The target is a RES domain-containing protein from Streptosporangiaceae.

Target sequence: MPAQDPPNLRAIAAHRLLLPRGTQLWRVHLRKHPSDTFTPARRHPGRYGGRFDGADPDLYDHCYLAYEQSTALAECLLRSVRFDDEGPRELTLAQLEGRRLSLVETTRELPLISLSSTPALAAVAQDEWLIQAEPPEYPLTRRWAHWMRGLEPGAAGLDWISRRDLPKRSVILFKDRCPAPPLAATPLHVELDTEEGFAWLDVMLRPYRARVLLR

Starting nanobody, numbered sequentially along the chain: QVQLVESGGGLVQTGGSLRLSCAASGRTSFILAMGWFRQAPGKEREFVSSIFLSGGVTFYANSVKGRFTISRDNAKNTVYLQMNSLKAEDTAVYYCAATSSLRGSLSRPENYDYWGQGTQVTVSS

Folding the sequences together gives this model.
């Protein structure tokens, strides 16, 4: 099934997850944009976009979120940083400039498609490839997102296991499938490009053998 | 919205130890970091120590490094300051502070949103 187009399949109903009102979620975002806003769709996001971005012909704005701080950090900051023989993986100051980690809350119940188990993946005719594929394959994972949005038009987004913070989960919300506004900002945030932010990141990322390169 | 209550202050001799506690109540789920400041008569409020509640990252003023230890118990929404090898210069009112955001240095009092009433520590010769 890896690297295949979605089938023309008579559906088994996708597994559902109801995200309650008041659920706390984390995101890494540019400080200049409010934490509770959506990222505009790009026609051709390429490999620098996310796994489930809107893309031509299904242009939906999106918001990636995590249930835990570590997952938001790992998904944003560790996606392109590979291990080698030289000790901890290094994050550059350029990756951190202007970025903040923020806590948001859901304003209502949000139904999601669950992709967080083998049976849940099988219900959408997939296996672990869908949630483990690397960025060069994201044009195909985005076709599957488009197909799943058609399969479950009432779903506000997807919930899946993060490949960068196993066994913890990530969320995407689709702007066009959410009641407005689906998220509220909270005052809780960390500016990631400050001395205290760097020190905090070094501790938070040490279990992932990563650190901030201050040069 | 957040209340901070310090305890554990008192009178102690030079070389002695005290443990301060700061219990947070109210909307504690929005607290990112907590810290201790102190103020001696006629002086400005001075940074002592701070801790991120997530990850447990700690910071210390140079004057207290190696003698004071900050810690937290997230289940109780409480931070502690263990003060060892106390000196006369440690005599002050100790204030607990908390912030929901890291918008600047944790050593600066203007970056904290909530403050306790303070607890007196007196170190006598």
């Amino acid at each position: 099934m890896p690297a295949q187009d979605p089938p023309n399949l008579r559906a088994i109903a996708a597994h559902r997850l109801l995200l309650p009102r008041g659920t706390q979620l984390w995101r890494v975002h540019l400080r200049k944009h409010p934490s509770d806003t959506f990222t505009p769709a790009r026609r051709h996001p390429g490999r620098y976009g996310g796994r489930f971005d809107g893309a031509d012909p299904d242009l939906y704005d999106h918001c990636y979120l995590a249930y835990e701080q570590s997952t938001a950090l790992a998904e944003c900051l560790l996606r392109s940083v590979r291990f080698d023989d030289e000790g901890p993986r290094e994050l550059t100051l350029a990756q951190l400039e202007g970025r903040r980690l923020s806590l948001v809350e859901t304003t209502r119940e949000l139904p999601l498609i669950s992709l967080s188990s083998t049976p849940a993946l099988a219900a959408v005719a997939q296996d672990e490839w869908l949630i483990q594929a690397e960025p060069p394959e994201y044009p195909l994972t985005r076709r599957w997102a488009h197909w799943m949005r058609g399969l479950e038009p009432g779903a506000a987004g997807l919930d899946w296991i993060s490949r960068r913070d196993l066994p913890k989960r990530s969320v995407i919300l689709f702007k066009d499938r959410c009641p407005a506004p689906p998220l509220a900002a909270t005052p809780l945030h960390v500016e990631l490009d400050t001395e205290e932010g760097f020190a905090w990141l070094d501790v938070m990322l040490r279990p992932y053998r990563a650190r901030v390169l201050l040069r | 919205q957040v209340q901070l209550v310090e305890s554990g202050g008192g009178l102690v001799q030079t070389g002695g130890s005290l443990r301060l506690s700061c219990a947070a109540s109210g909307r504690t789920s929005f607290i990112l970091a907590m810290g201790w400041f102190r103020q001696a008569p006629g002086k400005e409020r001075e940074f002592v120590s701070s801790i991120f509640l997530s990850g447990g990252v700690t910071f210390y003023a140079n004057s207290v490094k190696g003698r004071f230890t900050i810690s937290r118990d997230n289940a109780k929404n409480t931070v502690y300051l263990q003060m060892n090898s106390l000196k006369a210069e440690d005599t002050a009112v100790y204030y607990c502070a908390a912030t929901s955001s890291l918008r600047g240095s944790l050593s600066r009092p203007e970056n904290y949103d909530y403050w306790g009433q303070g607890t007196q520590v007196t170190v006598s010769s």

Every structure and outcome described here reflects a computer prediction of the interface, and none was measured in a laboratory.

The first variant changed the binder's glycine 55 to tryptophan. This CDR2 glycine only grazed Val203 and Met204 on a target helix. The modelled interaction got weaker, and the binder could no longer be placed with confidence. Glycine may suit this spot because it takes up little room and allows backbone bends that other residues resist.

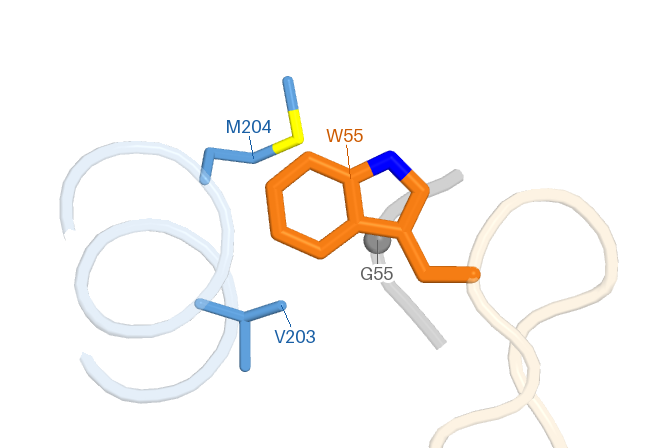
Glycine 55 to tryptophan near the target's Val203 and Met204, with the old side chain gray, the new one orange and target residues blue. These views use one predicted model apiece and draw its polar contacts as dashes; the description keeps to bonds found in a majority of the models.

Starting again from the original, a variant changed glycine 104 to lysine in CDR3, where the glycine had lightly brushed the target's Glu196. Predicted affinity was higher, and this became the best design so far. Lys104 made no lasting contact with the target, and the binder's Leu102 lost a backbone hydrogen bond to the target's Glu191, so the contacts do not explain the gain. A positive charge might suit this acidic stretch of the target, but no salt bridge appeared.

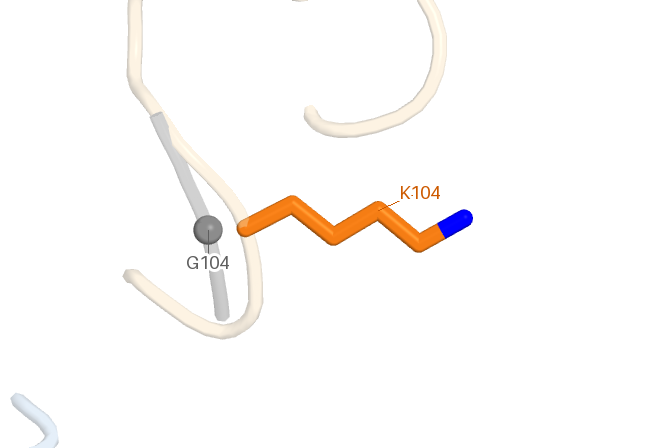
Glycine 104 to lysine, with no target residue near enough to draw.

With Lys104 in place, the next change was serine 101 to glutamate. The CDR3 serine had rested against the target's His189. The calculation strongly disfavored this variant and found no reliable binding position. A longer, negatively charged side chain may fit poorly beside a strand that also carries the target's Glu191.

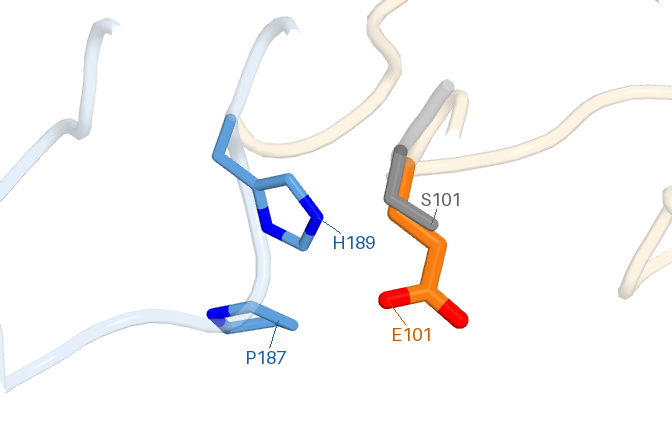
Serine 101 to glutamate, beside the target's Pro187 and His189.

Farther along CDR3, serine 107 to valine replaced a residue that had only marginal contact with the target's Glu196. The change was predicted to diminish binding sharply, leaving the arrangement of the complex uncertain. So faint a contact hardly accounts for the loss; perhaps the small polar serine helps shape the loop itself.

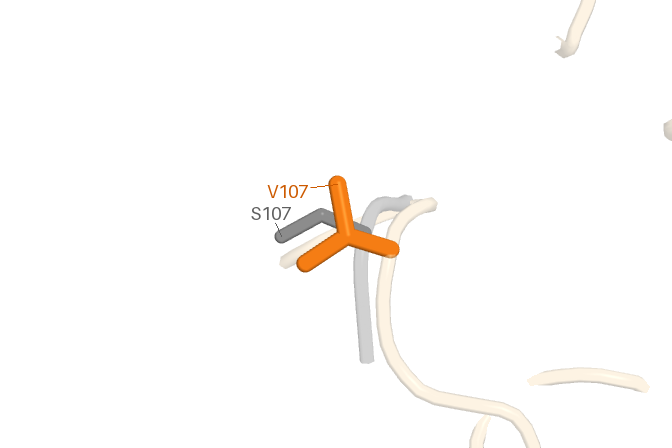
Serine 107 to valine, with no target residue within drawing range.

Another variant changed glycine 55 to threonine, at the edge of the target's Val203 and Met204. Predicted affinity was much lower, and no dependable complex emerged. Threonine is far smaller than tryptophan, so bulk alone seems an unlikely explanation for both results. The CDR2 turn may need glycine's backbone freedom.

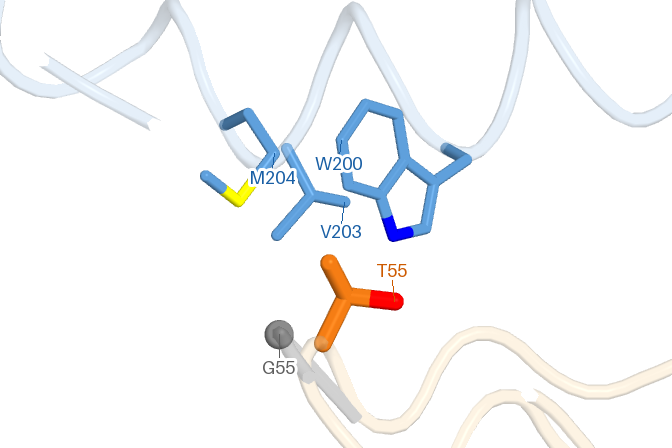
Threonine in place of glycine 55, near the target's Trp200, Val203 and Met204.

In CDR1, phenylalanine 30 to tyrosine added a hydroxyl to a ring lying against the target's Leu103, Glu105, Thr186 and Pro187. The modelled interaction got stronger, and Tyr30 joined Lys104 in the best design so far. The ring kept all four contacts and gained a hydrogen bond to Glu105. The likely benefit was that the hydroxyl gave a neighboring carboxylate a partner without sacrificing any packing.

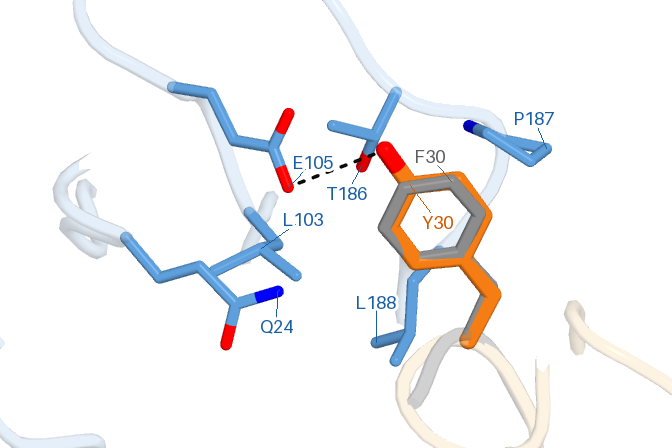
Phenylalanine 30 to tyrosine, among the target's Leu103, Glu105, Thr186 and Pro187.

Back in CDR3, a variant changed leucine 102 to valine. The leucine had packed against the target's Glu196 while its backbone hydrogen-bonded to that of the target's His189. Predicted affinity fell steeply. Val102 preserved the backbone bond but lost the Glu196 contact, probably because the shorter side chain gave up reach and offered no polar group in return.

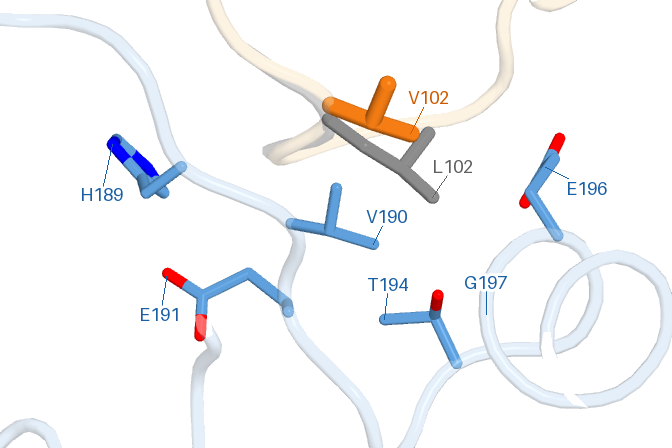
Leucine 102 to valine, near the target's His189, Glu191, Thr194 and Glu196.

Leucine 102 to tyrosine put a larger residue at the same site, beside the target's His189 and Glu196. This was heavily disfavored by the calculation, which could not settle on how the two proteins met. A rigid aromatic ring may be too large for the space between the target's strand and helix.

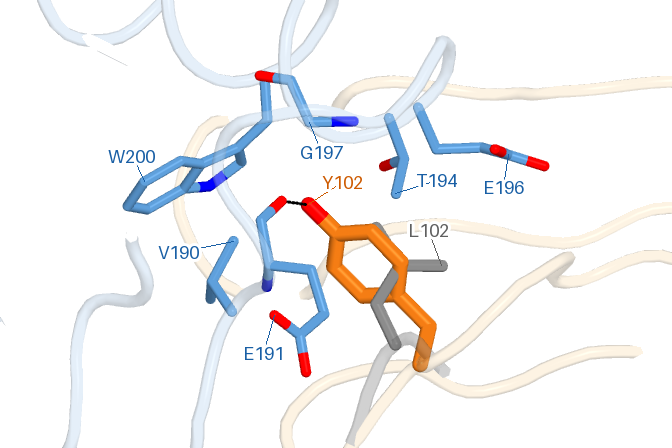
Leucine 102 to tyrosine, with the target's Val190, Glu191, Glu196 and Trp200.

The following variant changed the binder's tyrosine 30 to asparagine, removing the ring that covered the target's Leu103, Thr186 and Pro187 and bonded to its Glu105. The modelled interaction became far weaker, with no trustworthy placement of the binder. Asparagine can form hydrogen bonds, but it presumably lacks the length and flat surface to span this patch.

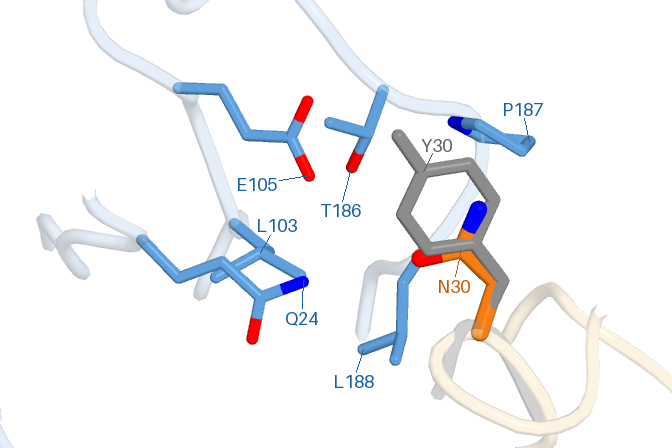
Tyrosine 30 to asparagine, overlaid on the earlier design's pose beside the target's Leu103, Glu105, Thr186 and Pro187.

The binder's serine 105 to tryptophan replaced a CDR3 residue that hydrogen-bonded to the target's Glu196. This was predicted to diminish binding. Trp105 lost that bond and leaned on the target's Glu195 instead. Elsewhere, the binder's Ser100 gained a hydrogen bond to the backbone of the target's Pro187, and Leu102 recovered its backbone bond to Glu191. These gains apparently did not make up for losing the serine's bond to a charged partner.

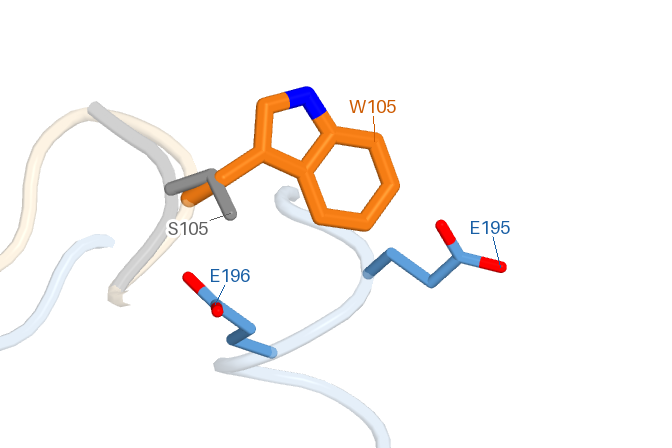
Serine 105 to tryptophan, next to the target's Glu195 and Glu196.

Leucine 32 to isoleucine altered the branching of a CDR1 side chain nestled against the target's Leu188 and Val190. Predicted affinity dropped greatly. Ile32 still touched both residues, and the binder's Ser101 even gained a hydrogen bond to the target's His189, so the contacts leave the result unexplained. Branching closer to the backbone might subtly spoil the fit.

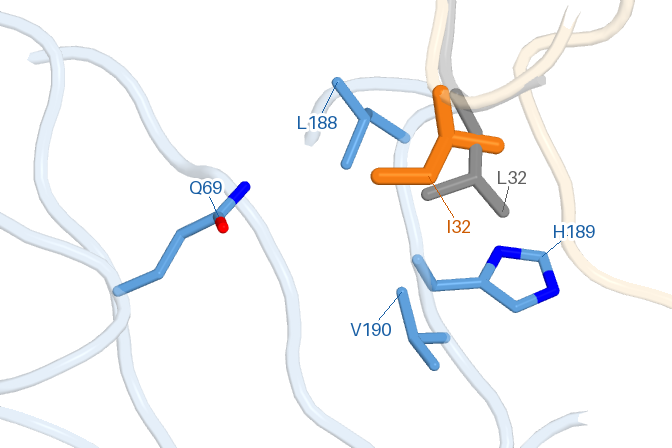
Leucine 32 to isoleucine, facing the target's Leu188, His189 and Val190.

Next came the binder's serine 100 to tyrosine. This CDR3 serine sat against the target's Pro187 and shared a backbone hydrogen bond with its His189. The calculation strongly disfavored the change and gave no convincing complex. Where two backbones approach so closely, there may be room for only a small side chain.

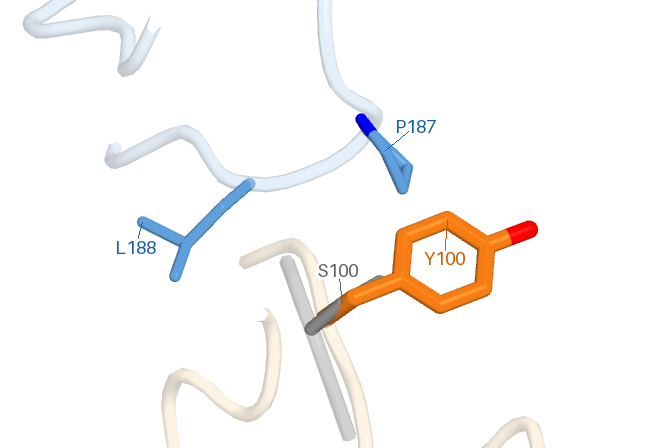
Serine 100 to tyrosine, beside the target's Pro187 and Leu188.

In CDR2, phenylalanine 52 to tryptophan enlarged a ring that packed against Glu196 and Trp200 on the target helix. A large loss of binding was predicted, and the binder's position became uncertain. Phenylalanine probably filled the available space already, leaving no room for a second ring.

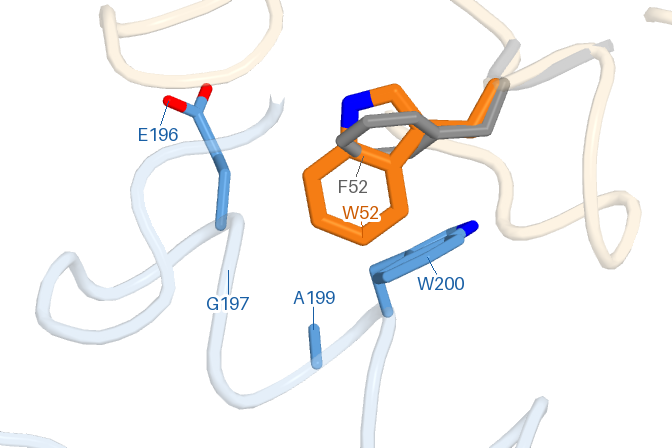
Phenylalanine 52 to tryptophan, superimposed on the earlier design's pose by the target's Glu196, Ala199 and Trp200.

A further variant changed tyrosine 30 to isoleucine, at the patch formed by the target's Leu103, Glu105, Thr186 and Pro187. The modelled interaction got much weaker. Ile30 reached only Pro187, losing the other contacts and the hydrogen bond to Glu105. Together with the asparagine result, this suggests that the site needs the reach of an aromatic ring, and that neither polarity nor hydrophobicity alone is enough.

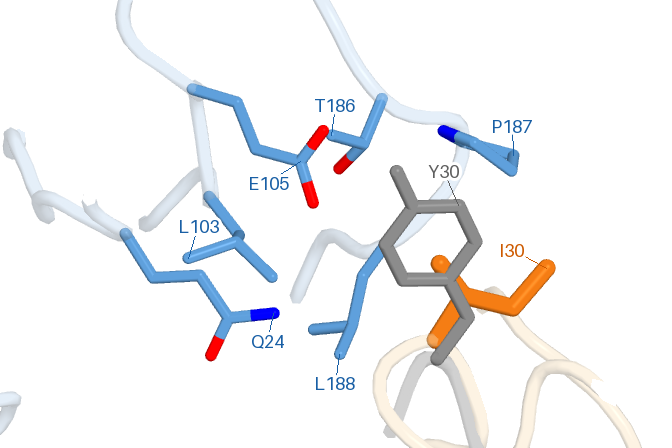
Tyrosine 30 to isoleucine, with the target's Leu103, Glu105, Thr186 and Pro187.

Glycine 55 to asparagine placed an amide where the binder had just skimmed the target's Val203 and Met204. Predicted affinity was far lower. Asn55 packed against Trp200, Val203 and Met204 and hydrogen-bonded to the Trp200 backbone, but its neighbors paid for this. The binder's Ser54 lost its hydrogen bonds to the target's Gln69 and Trp200, and Val57 lost contact with Trp200. A side chain at position 55 may push or bend CDR2 out of place, which would fit all three replacements.

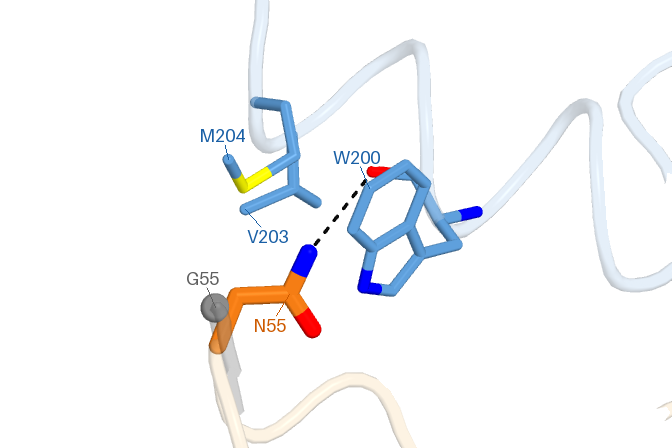
Glycine 55 to asparagine, against the target's Trp200, Val203 and Met204.

The binder's arginine 103 to asparagine removed a positive charge from CDR3. The arginine had packed against the target's His189 while lying close to the like-charged Arg100 of the target. The change was strongly disfavored by the calculation, and no well-defined complex remained. Any relief from repulsion was apparently outweighed, perhaps by the loss of the long side chain's packing on His189.

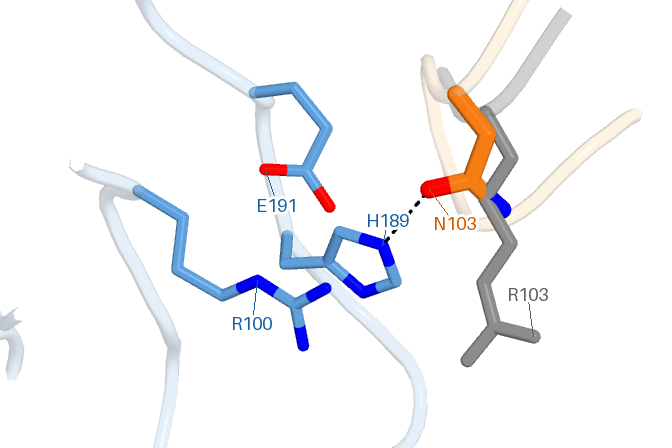
Arginine 103 to asparagine, near the target's Arg100, His189 and Glu191.

Leucine 102 to asparagine swapped in a polar side chain of similar size, where the leucine had touched the target's Glu196 and made a backbone bond to its His189. This was predicted to boost binding greatly, and the variant became the best design so far. Asn102 gave up both old contacts, but packed against the target's Glu191 and hydrogen-bonded to its backbone and to Thr194. The site seems to reward a compact side chain that can reach these polar partners, something neither the nonpolar valine nor the bulky tyrosine offered.

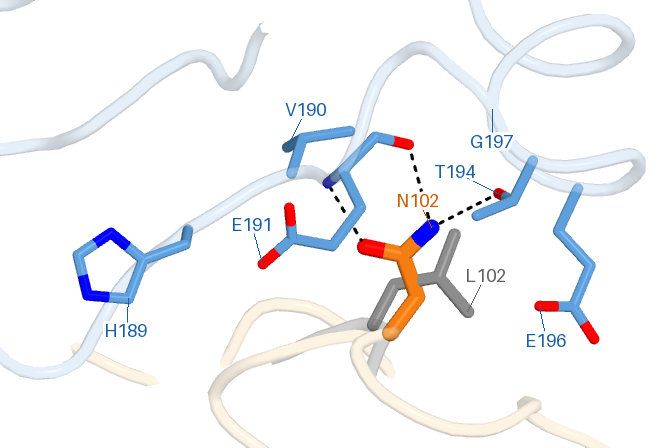
Leucine 102 to asparagine, among the target's His189, Glu191, Thr194 and Glu196.

From that design, asparagine 102 to threonine shortened the side chain that linked the target's Glu191 and Thr194. The modelled interaction got weaker, so asparagine was kept. Thr102 still hydrogen-bonded to the Glu191 backbone and restored the backbone bond to His189, but lost the Thr194 bond and the packing on Glu191. Its single hydroxyl probably could not bridge both partners as the longer amide did.

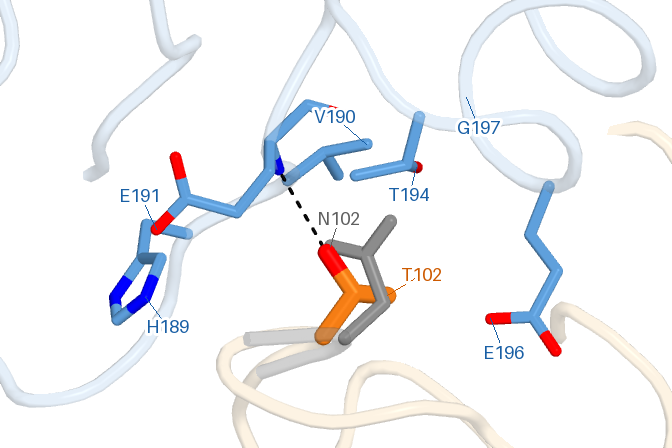
Asparagine 102 to threonine, near the target's His189, Glu191 and Thr194.

The best design overall combined glycine 104 to lysine, phenylalanine 30 to tyrosine and leucine 102 to asparagine. Its predicted affinity was much higher than that of the starting nanobody, and its interface was modelled with confidence.

Final sequence: QVQLVESGGGLVQTGGSLRLSCAASGRTSYILAMGWFRQAPGKEREFVSSIFLSGGVTFYANSVKGRFTISRDNAKNTVYLQMNSLKAEDTAVYYCAATSSNRKSLSRPENYDYWGQGTQVTVSS

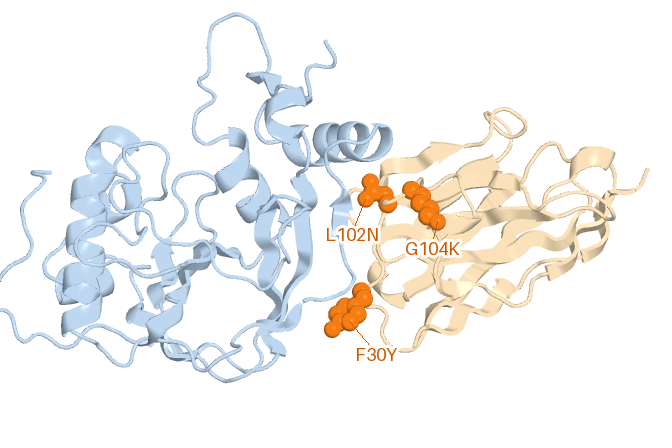
The whole final complex, with the target pale blue, the binder pale orange and the side chains that differ from the start as orange spheres.

Against this target, the predictions favor a close fit from all three loops. In CDR1, they favor an aromatic residue at position 30, preferably tyrosine to bond with the target's Glu105, and leucine at 32 against the target's Leu188 and Val190. In CDR2, they favor phenylalanine at 52 against the target's Trp200 and glycine at 55. The binder's Ser54, Val57 and Phe59 also contacted that helix, though they were never varied.

In CDR3, the predictions favor a small serine at 100 for backbone pairing with the target's His189, asparagine at 102 to bridge its Glu191 and Thr194, and serine at 105 to bond with its Glu196, which the backbone of the binder's Leu106 also engaged. They prefer arginine at 103 and, for less clear reasons, lysine at 104 and serine at 107. They disfavor glutamate at 101, larger rings at 52, 100, 102 or 105, loss of the ring at 30, valine at 102, isoleucine at 32, and new contacts at 55 that come at the expense of existing hydrogen bonds.